# Mutations at an antibody interface with a DUF3102 domain-containing protein

An arginine in the target's C-terminal loop is the site's most distinctive residue: in the starting model, light-chain tyrosines lie against it while the heavy-chain backbone hydrogen-bonds to it. The target is a DUF3102 domain-containing protein, possibly a single domain of it, and the binder is an antibody Fv. None of these binders has been made or assayed, and all structures and binding effects are computed.

Target sequence: MVKNADGLDLDALLDQIEKEMKQAPEQKQWAMNHCLAEIGIRHPEFRKRAIGIGERLAVLIDYPASPGCTPPYAPVWITEMVRRREETGRP

Starting Fv: VH: EVQLVESGGGLVQPGGSLRLSCAASGYTFIIYYINWVRQAPGKGLEWVGRIYPKDGKTQYSGKFKGRFTISADTSKNTAYLQMNSLRAEDTAVYYCARAGYLDYPEIDVWGQGTLVTVSS VL: DIQMTQSPSSLSASVGDRVTITCRSSQSVLYSNGTNYLEWYQQKPGKAPKLLIYKASTLESGVPSRFSGSGSGTDFTLTISSLQPEDFATYYCFQDLSFPLTFGQGTKVEIK

The two are predicted to dock like this:
């Protein structure tokens, strides 16, 4: 069942994040936000959806980031990690 | 709810300058490209250039040869098109248009456009 | 520069007709990752363009299923399977693989 679960598990996990992250207790919210970002960074087929969820929920949108650090807001985190990789290979 | 609104168009003399603005709302401004695209009356669409607001990196069509400069103010969620040394052939509706980052470069949201008329 | 050439420049068709518009690029828009960086836009008189199809064949959300895109490399097709009165517009292809980004010259579709 392992091969069959990867895409389905991510689909269900994103649904769960969208339904639950905004109202989750703070520690769980940080964990769910990290999970959201990792899905968007690692899985191109889910990236647009992961960014969209982050924009709709706005979790950590205003969290201050130190100079030189990437903000934890998932849309920015996802995009910066992907963009850095893409600059080495595309115009 | 994603919205782009251009402003600053109008009548200008040949050789003059004009600055267009593109006010963005409803999305995360700094992680999407803003393109400028123009359309002369009765003509097709022409790409002018674009900016990635987070780092200020720009690309331009070489047709404008340094006459046009694209910039962004991330504190105002606004992009700008500075047009100098304007010519009659620069008469067009100017659109700003949002596109995704490198993996999703398609333009998916357009402003309403602002008309620039260059006439003596 | 990649030139994008559309055919025909204009056409007239009746409601219910199948309409096909072609777009040819002077260089391939197929990137090494298997993606064609080719879009189709619809523009109605007096309005901003609207995205119909991206990456050659993916239908944008909210676009009617009668629109479809096909092709790869240098040859692309937009198809309207059953033309409706609201499809009166000019259609543009656009490549976003290589700078400068370029539009086709447009195809005007008129309803009889």

Numbering is sequential along each chain. H: and L: mark the binder's heavy and light chains, and target residues have no prefix. The loop arginine is Arg90, and the rest of the site is mostly helical, with one stretch from Pro44 to Glu55 and another from Pro75 to Arg83. Each variant is compared with the template, the best design up to that point.

## CDR-H2 beside Arg83

Here H:Tyr52Phe raises predicted binding by a large margin. The CDR-H2 tyrosine rests against Arg83, whereas the phenylalanine, lacking the hydroxyl, only grazes Thr79. Elsewhere, salt bridges form from H:Lys54 to Glu80 and from H:Glu106 to Lys48, and H:Asp103 no longer sits close to the like-charged Glu86. The benefit therefore seems to come from a resettled interface with better charge pairing, more than from the ring's own contacts. This variant becomes the template.

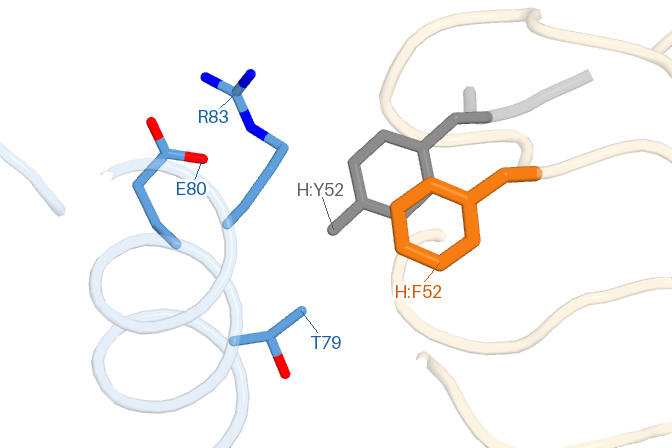
H:Tyr52Phe with Thr79, Glu80 and Arg83, showing the old side chain in gray, the new one in orange and target residues in blue. Each close-up shows one of several predicted models, with close polar atoms joined by dashes; a bond that most other predictions lack is treated as absent in the text.

## The helix bearing Arg47, Lys48 and Glu55

H:Tyr32Arg, in CDR-H1, is predicted to bind far more loosely than the template. The tyrosine lies against Glu55 and hydrogen-bonds to it. Arginine might seem a natural partner for a glutamate, but the variant cannot be placed reliably on the target. A flexible, charged chain is probably a poor substitute for the rigid ring, and the tyrosine stays.

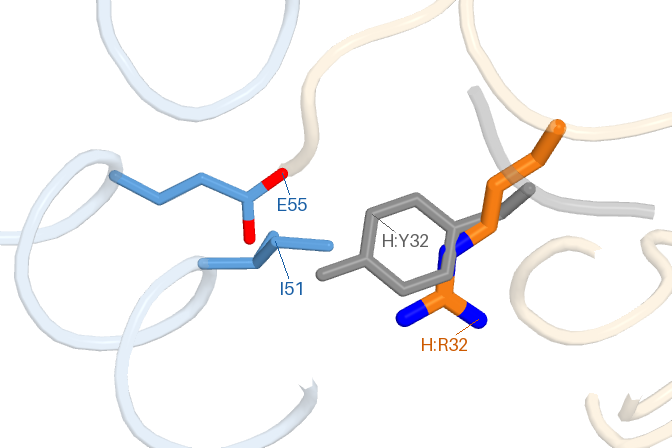
H:Tyr32Arg beside Ile51 and Glu55 of the target.

H:Asp103Ser greatly weakens the modelled interaction and is set aside. This CDR-H3 aspartate forms a salt bridge with Arg47, which the shorter, neutral serine cannot reproduce. No dependable binding geometry emerges, suggesting that the charge pair helps to locate the loop.

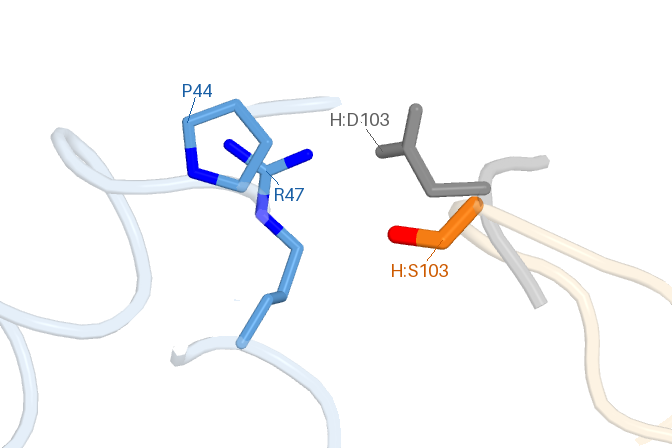
H:Asp103Ser with target residues Pro44 and Arg47.

At the next CDR-H3 position, H:Tyr104Arg lowers predicted binding sharply. In the template, the tyrosine leans on Lys48 and donates a hydrogen bond to the Pro44 backbone. The variant's placement is uncertain, but removing the ring and bringing a positive charge close to Arg47 and Lys48 are both plausible penalties. The template is unchanged.

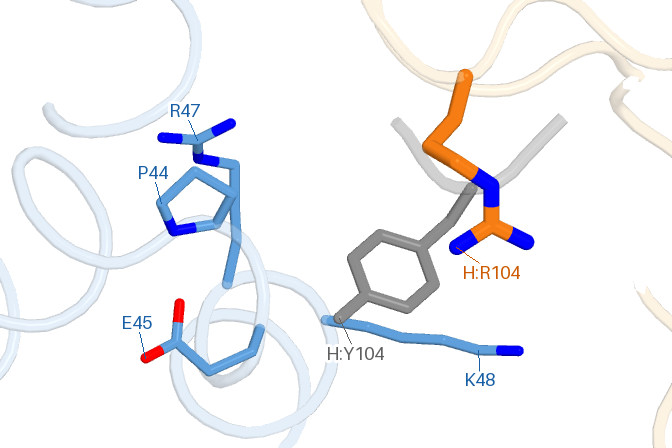
H:Tyr104Arg near Pro44, Glu45, Arg47 and Lys48.

H:Tyr32Leu is also expected to be much looser than the template and is dropped. Leucine retains hydrophobic character, but it has neither a flat ring nor a donor for the hydrogen bond to Glu55, and the model finds no convincing complex. Together with the arginine result, this suggests that neither hydrophobicity nor a donor is sufficient alone.

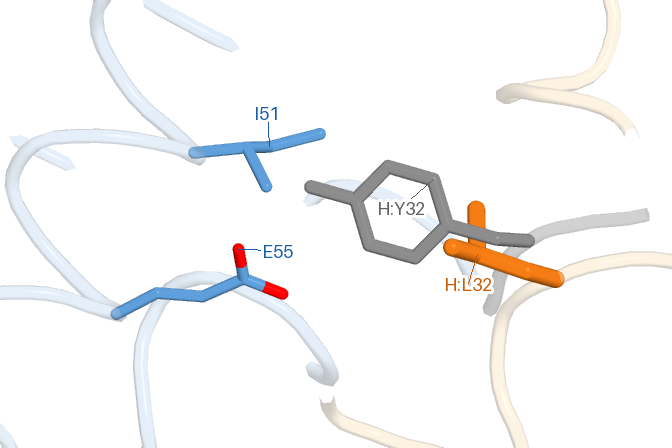
H:Tyr32Leu in relation to Ile51 and Glu55.

## Contacts across both helices

H:Lys54Ser weakens the predicted interaction. The CDR-H2 lysine extends along Glu80 and forms a salt bridge with it, while serine manages only a marginal contact with Arg83. H:Phe52 gains contact with Arg83, but this apparently does not make up for leaving Glu80 unattended. The lysine is retained.

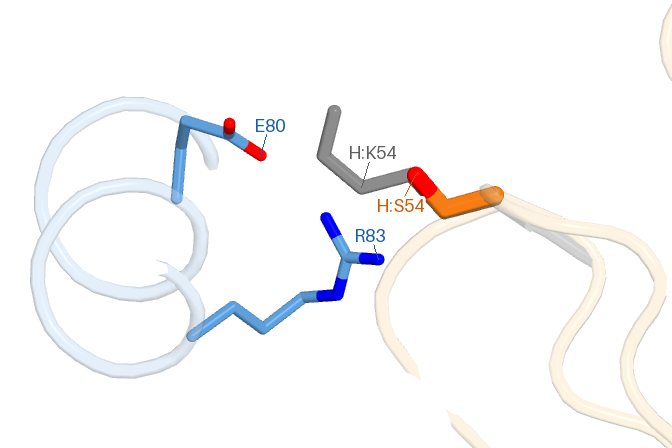
H:Lys54Ser with Glu80 and Arg83 of the target.

With H:Tyr104Pro, computed binding falls steeply, and the mutation is not kept. Proline cannot reach out to cover Lys48 or hydrogen-bond to the Pro44 backbone as tyrosine does. It also restricts the backbone and may reshape CDR-H3. Without a trustworthy model of this complex, those effects cannot be separated.

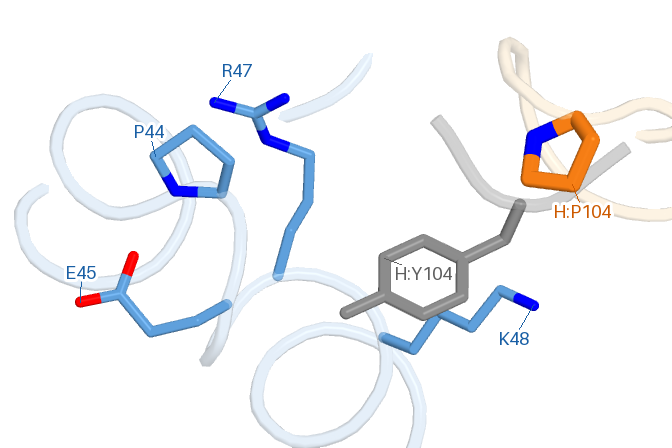
H:Tyr104Pro alongside Pro44, Glu45, Arg47 and Lys48.

H:Glu106Val is predicted to be far weaker than the template, which stands. The CDR-H3 glutamate forms a salt bridge with Lys48, and valine offers that lysine only a short, nonpolar side chain. The binder no longer settles into a well-defined position, consistent with an important role for the ion pair.

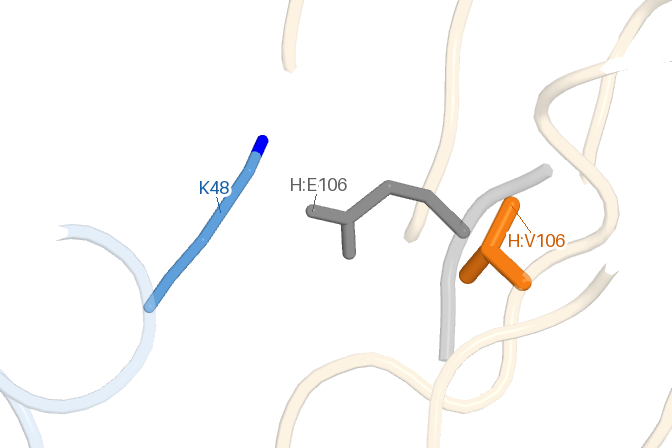
H:Glu106Val next to the target's Lys48.

H:Tyr32Trp strengthens the modelled interaction. Like tyrosine, tryptophan hydrogen-bonds to Glu55, and its larger ring system also reaches Lys48. H:Tyr104 gains contact with Arg47 and Ile51, and H:Tyr101 with Val82. In exchange, the hydrogen bond from H:Tyr104 to Pro44 and a salt bridge from L:Glu60 to Lys48 are lost.

Broader nonpolar contact seems to outweigh those losses. Tryptophan combines an aromatic face with a donor, a pairing that both arginine and leucine lack. The template now carries H:Tyr32Trp/H:Tyr52Phe.

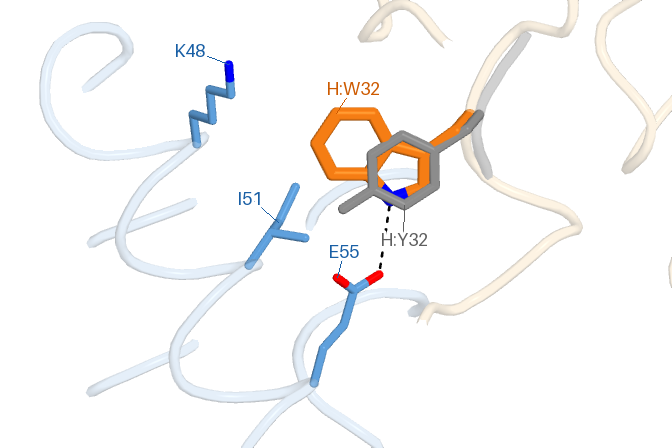
H:Tyr32Trp with target residues Lys48, Ile51 and Glu55.

## CDR-H2 at Glu80 and Arg83

Here H:Asp55Tyr keeps predicted binding about steady. The aspartate's salt bridge with Arg83 gives way to a tyrosine that lies against Arg83 and hydrogen-bonds to both it and Glu80, while H:Phe52 gains contact with Thr79. The two arrangements appear to be of similar value, so a negative charge is not obligatory here. The template keeps its aspartate.

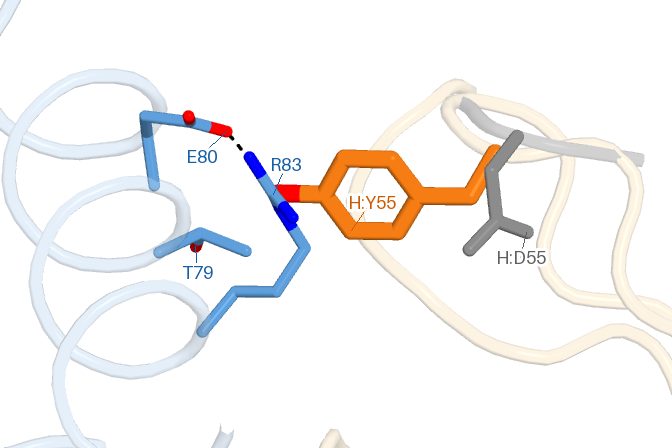
H:Asp55Tyr near Thr79, Glu80 and Arg83.

H:Lys54Arg is probably indistinguishable from the template in computed binding and is not adopted. In this template the lysine touches Glu80 without forming a salt bridge, and arginine restores the ion pair to no clear advantage. Considered with the serine variant, this suggests that a long, basic side chain reaching Glu80 is useful, whatever its exact geometry.

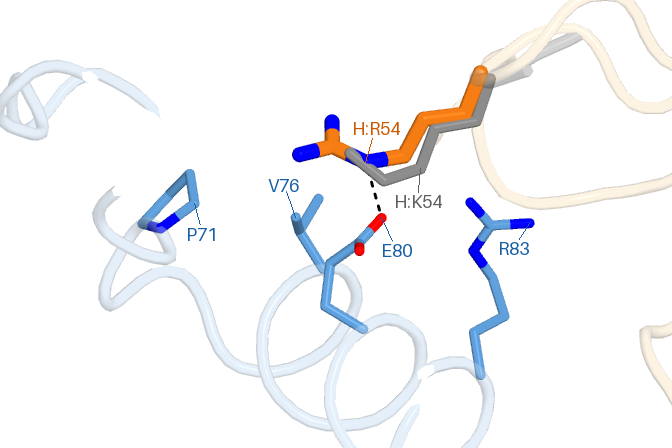
H:Lys54Arg among Pro71, Val76, Glu80 and Arg83.

## CDR-H3 and the edge of CDR-H1

H:Glu106Ser greatly weakens the predicted interaction and is discarded. The salt bridge to Lys48 is again removed, this time by a small polar residue, and again the complex is poorly defined. Since serine and valine fare alike, the likely cause is the loss of the glutamate's charge and reach.

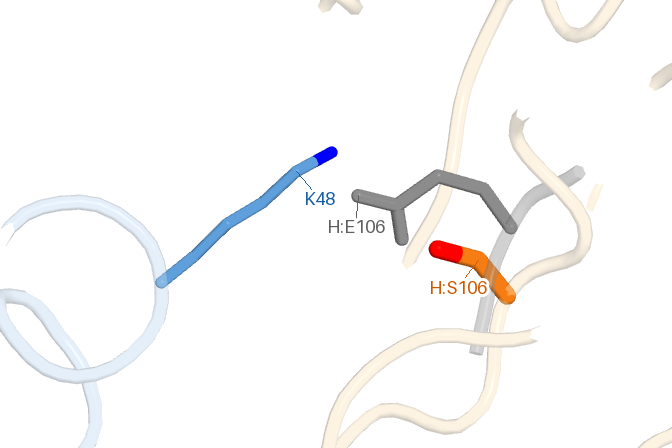
H:Glu106Ser beside Lys48 of the target.

H:Tyr27Arg lowers modelled binding by a large margin, so the tyrosine remains. This CDR-H1 residue only brushes Glu55, and the variant yields no reliable complex. So slight a contact does not explain the result. One possibility is that the ring supports the shape of CDR-H1, and with it the neighbors that engage the target.

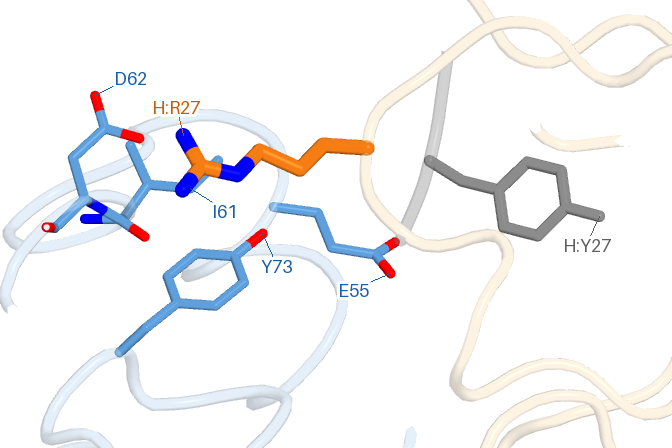
H:Tyr27Arg laid onto the earlier design's pose, with Glu55, Ile61, Asp62 and Tyr73.

H:Tyr104Met is expected to bind more loosely than the template and is not carried forward. The tyrosine now spans Arg47, Lys48 and Ile51. Methionine holds on to Arg47 and Lys48 but misses Ile51, and the salt bridge from H:Asp55 to Arg83 also disappears. An extended, uncharged chain seems to replace part of the ring's surface, which would explain a milder penalty than with arginine or proline.

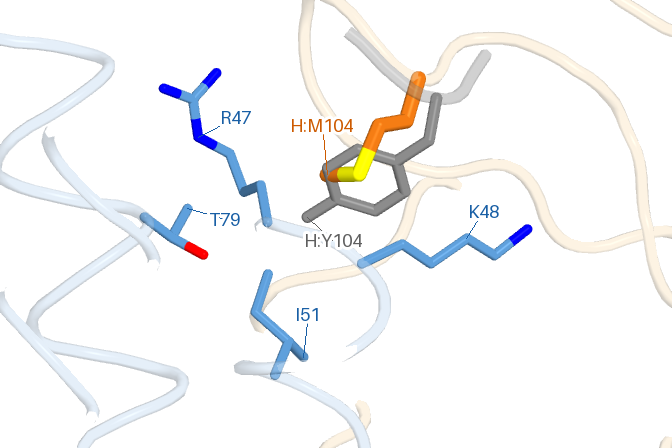
H:Tyr104Met with Arg47, Lys48, Ile51 and Thr79.

H:Tyr101Asn weakens the computed interaction, leaving the template as it is. This CDR-H3 tyrosine covers Thr79, Val82 and Arg83, whereas the smaller, polar asparagine just skims Val82 and Glu86. H:Asp103 also moves back toward the like-charged Glu86. Reduced packing and renewed repulsion may both contribute.

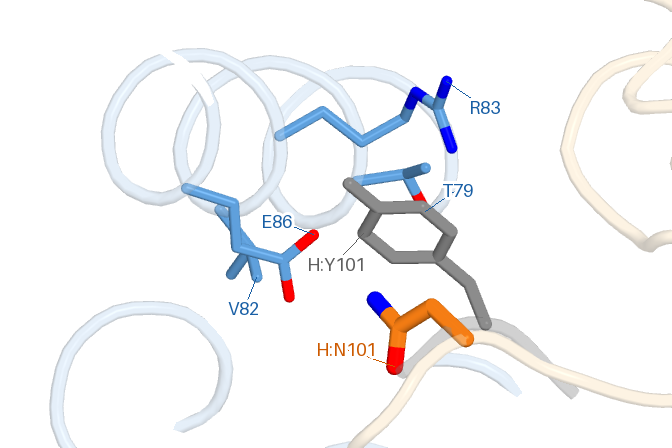
H:Tyr101Asn facing Thr79, Val82, Arg83 and Glu86.

Here H:Leu102Lys raises predicted binding. The CDR-H3 leucine rests on Glu86, while the lysine lies along Arg90 and Pro91 in the C-terminal loop. L:Tyr31 and L:Tyr37 regain contact with Arg90, and L:Tyr31 also hydrogen-bonds to its backbone. The lysine forms no salt bridge, so the gain plausibly reflects its long aliphatic stem and closer engagement of the loop by the light chain. The mutation joins the template.

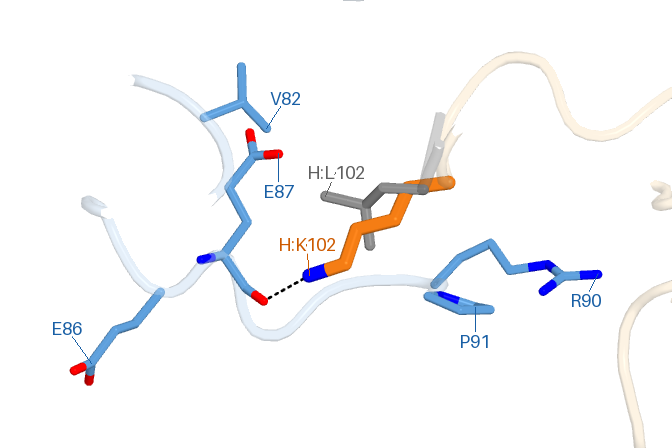
H:Leu102Lys with Val82, Glu86, Glu87, Arg90 and Pro91.

## The assembled interface

The best design overall is H:Tyr32Trp/H:Tyr52Phe/H:Leu102Lys. It is predicted to bind far better than the starting Fv, and its interface is modelled with confidence.

Final Fv: VH: EVQLVESGGGLVQPGGSLRLSCAASGYTFIIWYINWVRQAPGKGLEWVGRIFPKDGKTQYSGKFKGRFTISADTSKNTAYLQMNSLRAEDTAVYYCARAGYKDYPEIDVWGQGTLVTVSS VL: DIQMTQSPSSLSASVGDRVTITCRSSQSVLYSNGTNYLEWYQQKPGKAPKLLIYKASTLESGVPSRFSGSGSGTDFTLTISSLQPEDFATYYCFQDLSFPLTFGQGTKVEIK

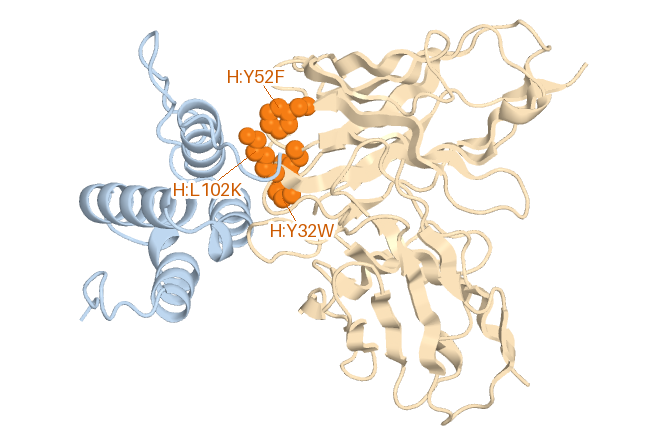
The whole final complex, with the target in pale blue, the binder in pale orange and side chains that differ from the start as orange spheres.

## What the target asks of a binder

Along the Pro44–Glu55 helix, the predictions favor aromatic rings flanked by acids. H:Trp32 covers Lys48, Ile51 and Glu55 and hydrogen-bonds to Glu55, while H:Tyr104 lies over Arg47, Lys48 and Ile51. H:Asp103 pairs with Arg47 and H:Glu106 with Lys48, which also binds H:Asp108 in the final model.

At the Pro75–Arg83 helix, they favor phenylalanine over tyrosine at H:52, tyrosine at H:101, and lysine or arginine at H:54 to reach Glu80. Arg83 accepts either aspartate or tyrosine at H:55. H:Thr28 engages Glu55 and Tyr73, and H:Ile31 meets Pro75, Val76 and Thr79, although neither binder position is varied here.

At the C-terminal loop, the models prefer lysine to leucine at H:102. Arg90 is then enclosed by that lysine, L:Tyr31, L:Tyr37 and a salt bridge from L:Asp96.

The predictions argue against neutralizing H:Asp103 or H:Glu106, shortening H:Lys54, or giving up the rings at H:32, H:101 and H:104. They also disfavor arginine in place of H:Tyr27, despite how little of the target that residue touches.